Side-chain swaps in a nanobody against a bacterial glutamine amidotransferase type-2 domain

The target was a bacterial glutamine amidotransferase type-2 domain-containing protein.

Target sequence: MSDWIGHECGIAAVRLLKPLGYYVEKYGTPMYAVNKLSLLMEKQHNRGQDGAGAAAIKLDMPPGEPYIFRTRSADKNPIMQVRNRMVKSFSDARGKHPEKYQDAEWVKHNVLFAGELLLGHLRY

Starting nanobody, numbered sequentially rather than by an antibody scheme: DVQLQASGGGSVQAGGSLRLSCVASQNLLIFYLMGWYRQVPGSQRERVALISNGAYGYAGSVEGRFTISRDNAKNSIYLQMNNLKPEDSAVYYCRASLRGDYWGQGTQVTVSS

Here is the predicted structure of the unmutated complex.
Amino acid sequence: MSDWIGHECGIAAVRLLKPLGYYVEKYGTPMYAVNKLSLLMEKQHNRGQDGAGAAAIKLDMPPGEPYIFRTRSADKNPIMQVRNRMVKSFSDARGKHPEKYQDAEWVKHNVLFAGELLLGHLRY
Amino acid sequence: DVQLQASGGGSVQAGGSLRLSCVASQNLLIFYLMGWYRQVPGSQRERVALISNGAYGYAGSVEGRFTISRDNAKNSIYLQMNNLKPEDSAVYYCRASLRGDYWGQGTQVTVSS
Repeated sequence: MSDWIGHECGIAAVRLLKPLGYYVEKYGTPMYAVNKLSLLMEKQHNRGQDGAGAAAIKLDMPPGEPYIFRTRSADKNPIMQVRNRMVKSFSDARGKHPEKYQDAEWVKHNVLFAGELLLGHLRY
Repeated sequence: DVQLQASGGGSVQAGGSLRLSCVASQNLLIFYLMGWYRQVPGSQRERVALISNGAYGYAGSVEGRFTISRDNAKNSIYLQMNNLKPEDSAVYYCRASLRGDYWGQGTQVTVSS
């Protein structure tokens, strides 16, 4: 990937092998997967990128519930914009519901990017 | 203090389209989560589409057919509904979340086969 410019997309993926609650207990944050995805996307950064996107998939949701959430950016600094949107989904919920934010199940159902499978896409 | 006005429902034949609108009495930027829900009599409201700060997600049954969007200048969110099916018939409600939840009054969608 290091010399690839303008021909293909870059892809990053993070799959949590445990429920979200495990990561809250062990690491003190529901953002472990988002933080890891952000690092992987930044490692693929180059100045020629004209877009970025991310998706979160929530596993084991009740039938009919939305379980895929997406964002994308074609603005300047698209990786940073996508990361900021993912991070803001958590920080807004924490700020408005700090006690509920301690419950990993509540976070999974109320924060768009709180999922077990996260995907990142970079467009050149 | 926050009021949401939903509109755009109606009756259509299967395969048709409708566009729902929800106008807020406040700047949309204050809400961390907005969306569209629907309810058939005797059932709980179910989530159809959610939107937050340029991110979005859909119920699987509407994926590819419905599109949620937002226009901050008009304090509005929209639900474009294409290829409507009889099972999409319901009262559709918009929701906006701040410290509490605010709900629109609902707009009826009826899809005939």

All structures and binding outcomes here were estimated by computation, and none was measured.

The first mutant carried Y58D in the binder's CDR2. Against the starting design, it lost heavily on predicted affinity. Y58 had only brushed target P66, Y67 and I68, yet with aspartate the complex could not be modelled reliably. A short, charged side chain probably suited this largely nonpolar patch poorly.

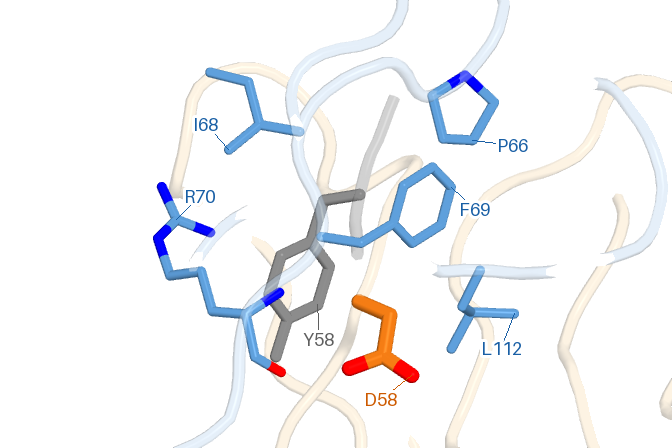
Y58D overlaid on the starting pose near target P66, I68 and R70, with the old side chain gray, the new one orange and target residues blue. In every panel, a dashed line is a polar contact in that particular model; the text goes by what most predictions agree on, which may be fewer bonds.

Due to Y32L in CDR1 and L50F in CDR2, the predicted interaction was severely undermined. Binder Y32 had lain against target D92, K96 and H97, hydrogen-bonding to the histidine, while L50 rested on target F69. No dependable pose emerged. Leucine could not make that side-chain bond and phenylalanine may have crowded F69, but the effects were not separable.

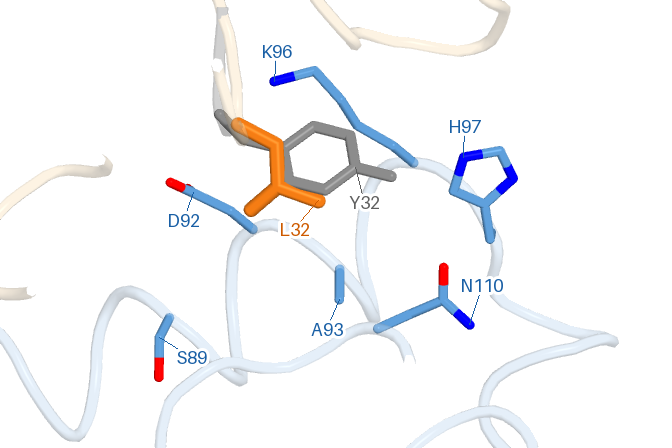
Y32L overlaid on the starting pose near target D92, K96 and H97.

Introduced together, L33D in CDR1 and G54L in CDR2 gave a badly compromised predicted affinity. Binder L33 had grazed target N110 and L112, and the backbone of G54 had hydrogen-bonded to target T71. The mutant's placement was uncertain. Either a charge beside a leucine or added bulk at the backbone bond could have been responsible.

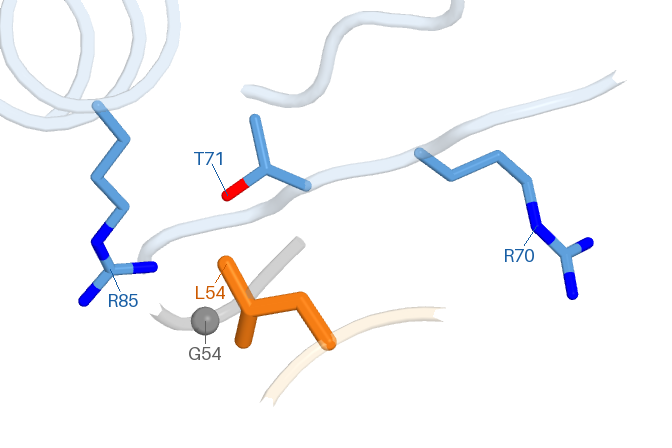
G54L with target R70, T71 and R85.

With L29N in CDR1, A55G in CDR2 and K replacing R at CDR3 position 99 (R99K), the target was predicted to find the binder a tighter partner. Position 29 made no lasting contact before or after, and position 99 still skimmed target H97. A55 had packed against target F113, whereas glycine lightly touched R70, T71, L112 and F113. Binder R47 lost its hydrogen bond to the target H109 backbone. These contacts did not explain the gain, and the three swaps went forward together as the current lead.

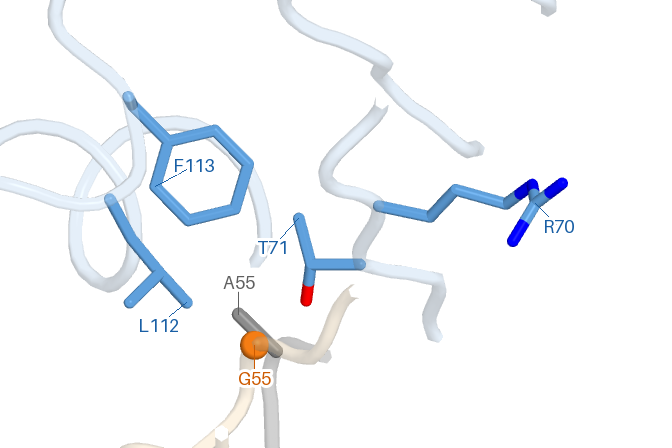
A55G with target R70, T71, L112 and F113.

With L28I in CDR1, predicted binding stayed about level. Neither leucine nor isoleucine kept up a contact with the target, so exchanging these similar side chains presumably mattered little. The current lead kept L28.

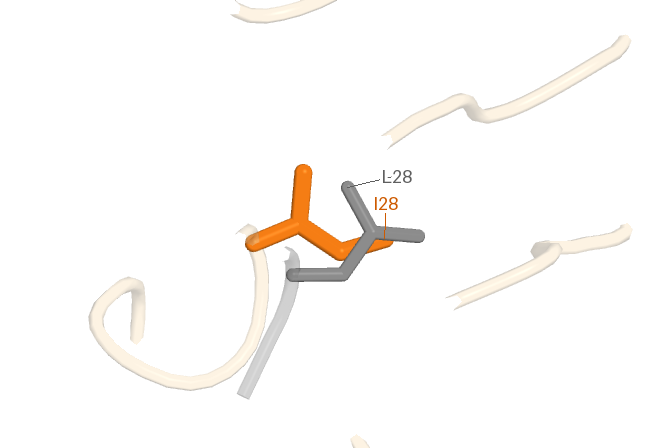
L28I, with no target residue close enough to be drawn.

Against the current lead, the Y58I mutant roughly tied on predicted affinity. The tyrosine had lightly touched target P66, I68 and R70, and isoleucine still reached P66 and I68, although binder L33 stopped packing against target L112. Set beside the aspartate result, this suggested that nonpolar bulk mattered more here than the aromatic ring or its hydroxyl. Y58 was retained.

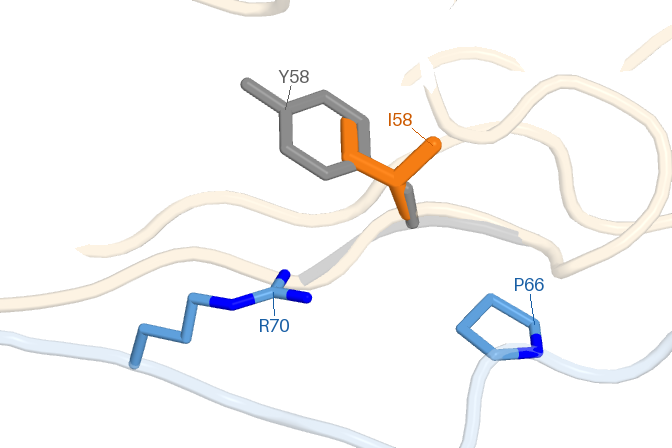
Y58I with target P66 and R70.

Due to N53S in CDR2 and L98Y in CDR3, the predicted interaction was reinforced. N53 had grazed target R85 and K88, and serine grazed K88 and D92. Y98, like the leucine, lay against target K96 and made a backbone hydrogen bond to H97. Binder K99 gained a backbone bond to H97 too, which may have helped. Neither swap could be credited alone, and both entered the current lead.

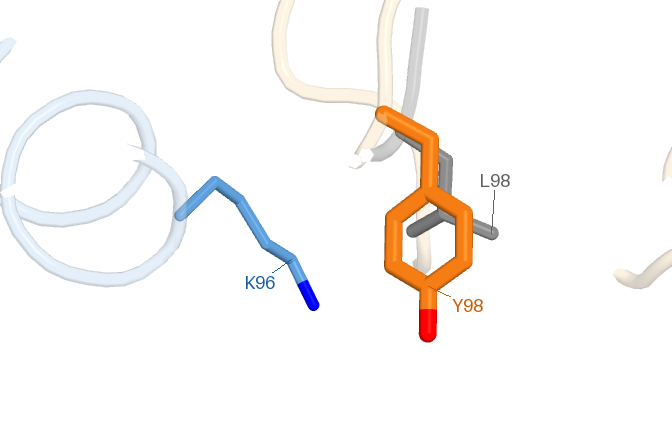
L98Y with target K96.

Introduced into CDR2, S52A, S53Q and Y58K gave a sharply compromised predicted affinity. In the current lead, S52 sat against target L112, S53 skimmed K88 and D92, and Y58 brushed the stretch from P66 to R70. The mutant had no credible pose. Lysine near target R70 may have been repelled, though the lost hydroxyl at 52 or the longer side chain at 53 could also have contributed.

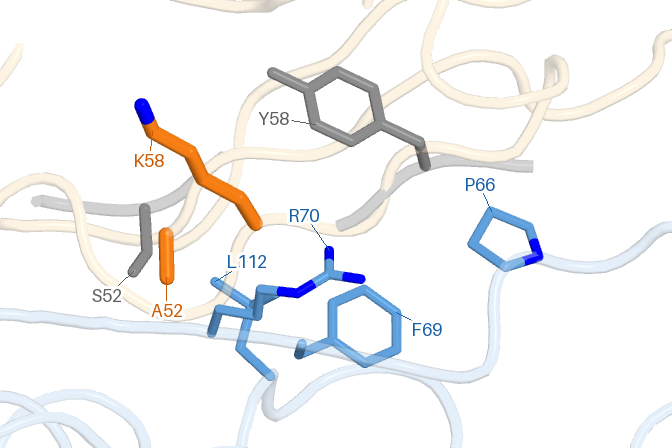
Y58K and S52A overlaid on the current lead's pose near target P66, F69, R70 and L112.

Given I30G in CDR1 and G57D in CDR2, the binder was predicted to be a far looser partner. I30 had made only glancing contact with target K96, and G57 with target P66, I68 and F69. The complex could not be placed with confidence. Glycine may have loosened CDR1, while aspartate brought charge toward nonpolar residues, and this mutant could not distinguish the two.

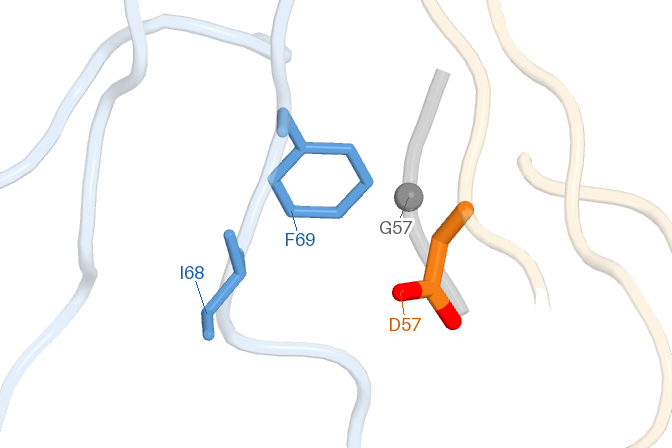
G57D with target I68 and F69.

With G54N in CDR2, predicted binding fell. Asparagine kept the glycine's backbone bond to target T71, added packing against R85, K88 and S89, and hydrogen-bonded to D92. Elsewhere, binder R47 regained its bond to the target H109 backbone but stopped packing against E65, and binder K99 lost its backbone bond to target H97. Fitting a side chain against the target helix may have shifted the binder, at a cost the new contacts did not repay. G54 stayed.

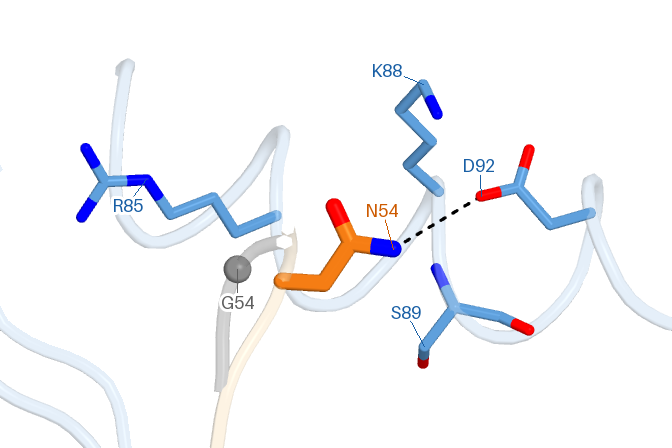
G54N with target R85, K88, S89 and D92.

Against the current lead, the mutant with L50S in CDR2 and K99Y in CDR3 lost by a wide margin on predicted affinity. L50 had rested on target F69, and the K99 backbone had bonded to target H97. No reliable pose remained. Serine would have covered the phenylalanine poorly, but a disturbance from the new tyrosine was also possible.

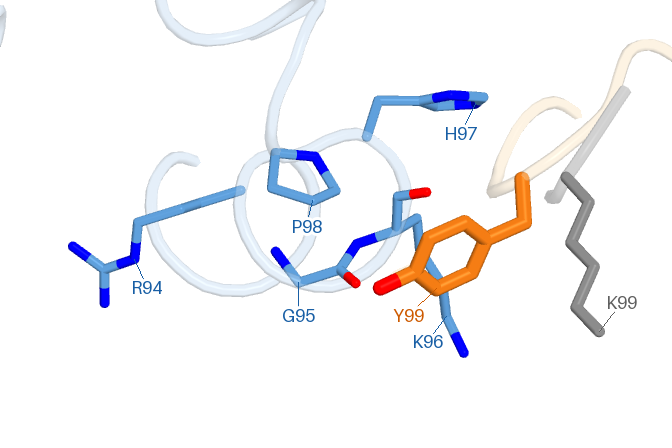
K99Y overlaid on the current lead's pose near target K96, H97 and P98.

Due to Y58G alone, the predicted interaction was deeply undermined. The tyrosine's contacts with target P66, Y67, I68 and R70 had been light, yet without it the binder's placement became uncertain. Since isoleucine had been tolerated and aspartate had not, a sizeable nonpolar group seemed necessary, perhaps to support CDR2 as much as to touch the target.

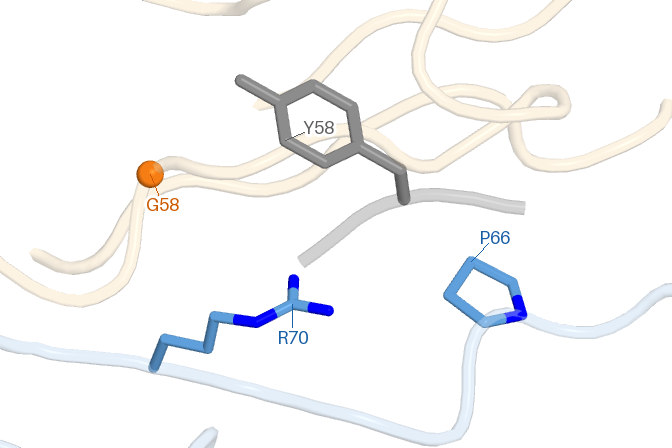
Y58G overlaid on the current lead's pose near target P66 and R70.

Introduced into CDR2, L50V, G57Y and Y58A gave a greatly compromised predicted affinity. L50 had packed against target F69, with G57 and Y58 skimming the region around P66 and I68. No trustworthy pose was found. The swaps removed nonpolar bulk at 50 and 58 and put a ring where there had been no side chain, any of which might have spoiled the fit.

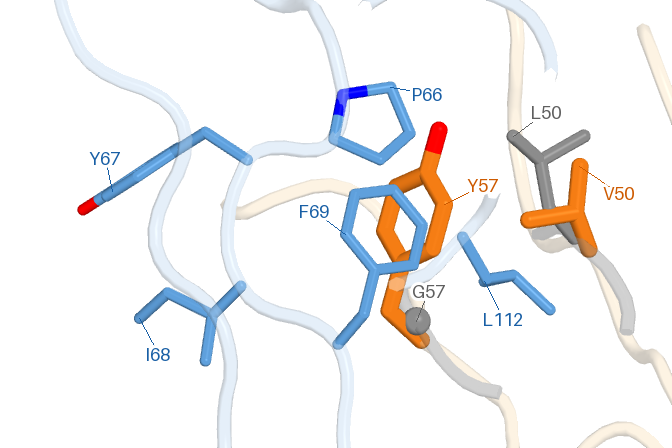
G57Y and L50V overlaid on the current lead's pose near target P66, I68, F69 and L112.

With G57D engineered in by itself, the target was predicted to find the binder a much looser partner. The glycine's light contacts with target P66, I68 and F69 gave way to an uncertain pose. This swap was thus damaging even without I30G. The site may have had no room for a side chain, or no tolerance for charge.

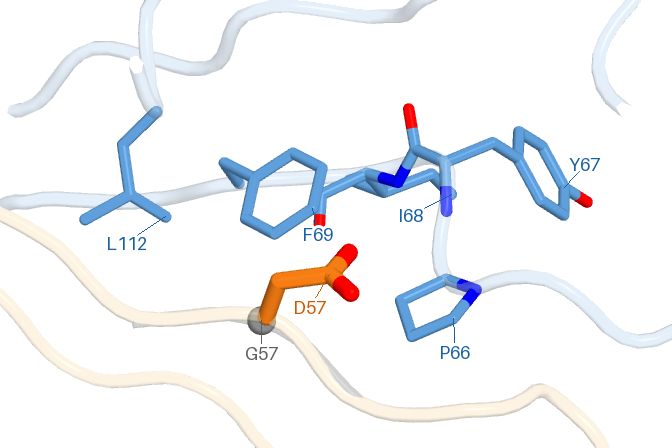
G57D overlaid on the current lead's pose near target P66, I68 and F69.

With S53K and G57Y in CDR2, predicted binding fell steeply. S53 had lain just within reach of target K88 and D92, and G57 of P66, I68 and F69. The mutant could not be positioned reliably. Crowding at 57 would have fitted every replacement tried there, although tyrosine was never tested alone and the new lysine might have repelled target K88.

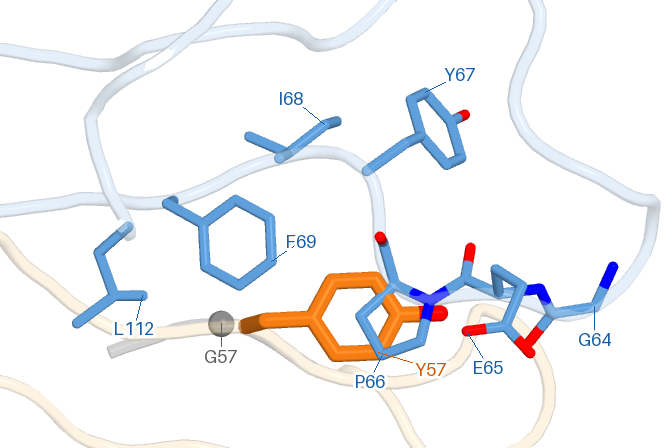
G57Y overlaid on the current lead's pose near target P66, Y67, I68 and F69.

Against the current lead, the mutant with I30T, Y58D and Y98L lost badly on predicted affinity. I30 had grazed target K96, Y58 had brushed P66 through R70, and Y98 had lain against K96 with its backbone bonded to H97. No convincing pose emerged. Y58D was the likeliest cause, since it had done the same to the starting design, whereas leucine at 98 had been compatible with earlier poses.

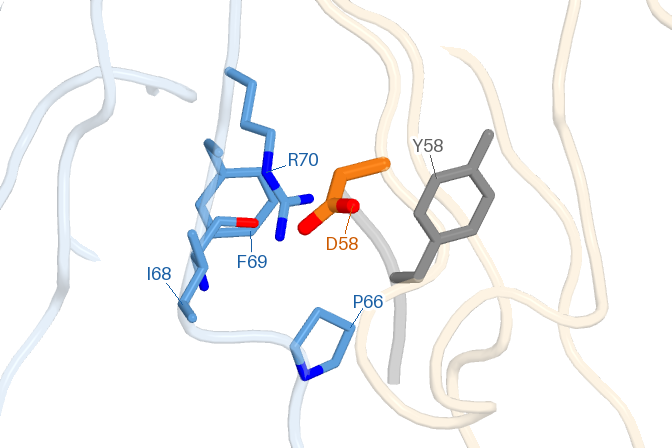
Y58D overlaid on the current lead's pose near target P66, I68, F69 and R70.

Due to Y98G in CDR3, the predicted interaction was strongly reinforced. Glycine gave up the tyrosine's packing against target K96 but kept the backbone hydrogen bond to H97. Binder L50 gained packing against target L112, while K99 lost its backbone bond to H97. The side chain at 98 was apparently dispensable, and removing it may have let the binder settle more favorably. This mutant became the current lead.

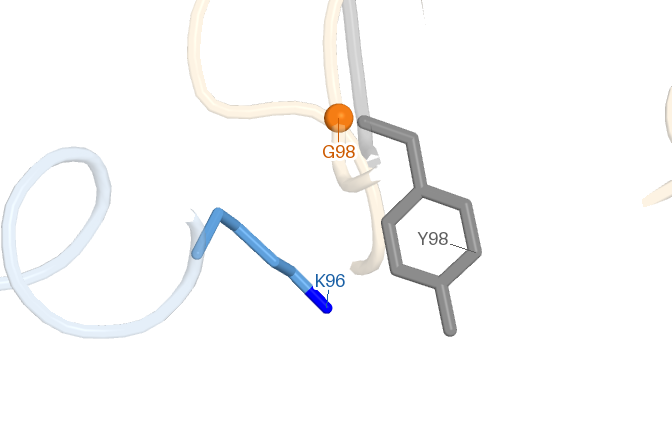
Y98G with target K96.

Introduced into CDR2, S53T, G54D and Y58L gave a severely compromised predicted affinity. S53 had skimmed target K88 and D92, the G54 backbone had bonded to T71, and Y58 had brushed P66 through R70. The mutant's pose was unreliable. G54D was a plausible culprit, since asparagine there had already cost predicted affinity and aspartate might repel target D92, but it was not isolated.

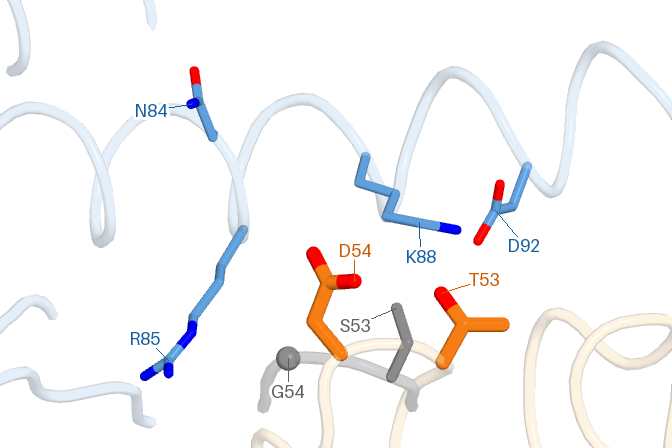
G54D and S53T overlaid on the current lead's pose near target R85, K88 and D92.

The best design overall was the Y98G mutant, which differed from the start by L29N, N53S, A55G, L98G and R99K. It had a confidently modelled interface and was predicted to bind far better than the starting nanobody.

Final sequence: DVQLQASGGGSVQAGGSLRLSCVASQNLNIFYLMGWYRQVPGSQRERVALISSGGYGYAGSVEGRFTISRDNAKNSIYLQMNNLKPEDSAVYYCRASGKGDYWGQGTQVTVSS

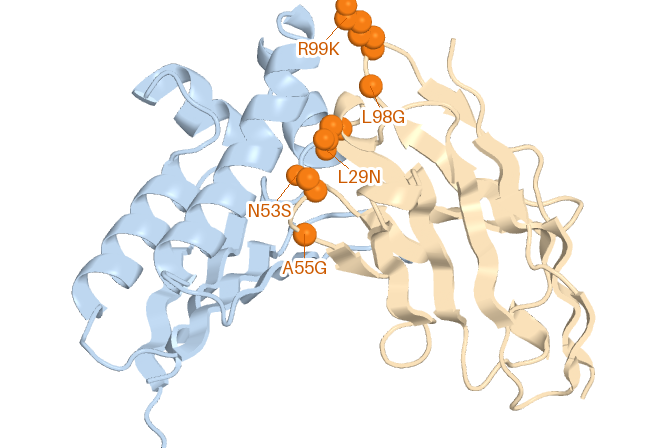
The whole final complex, with the target pale blue, the binder pale orange and side chains that differ from the start as orange spheres.

The predictions favored a binder whose CDR2 ran along the target's I68 to T71 strand, with backbone hydrogen bonds from G54 to target T71 and from Y56 to target R70. Charged framework residues flanked it, binder R47 forming a salt bridge with target E65 and binder E63 with target R70, although neither was varied. Binder L33, L50 and S52 covered target L112, L50 also met F69, and A59 rested on P66. The aromatic ring of binder Y32 lay against target D92, A93, K96, H97 and W106. Positions 32, 33, 50 and 52 were changed only in combinations, so their individual requirements remained uncertain.

The clearest predicted preferences were for glycine at binder positions 54 and 57, a bulky nonpolar residue such as tyrosine or isoleucine at 58, and glycine rather than tyrosine at 98, where the backbone held target H97. The models argued against aspartate at 57 or 58, against stripping the side chain from 58, and against adding one at 54 merely to gain contacts.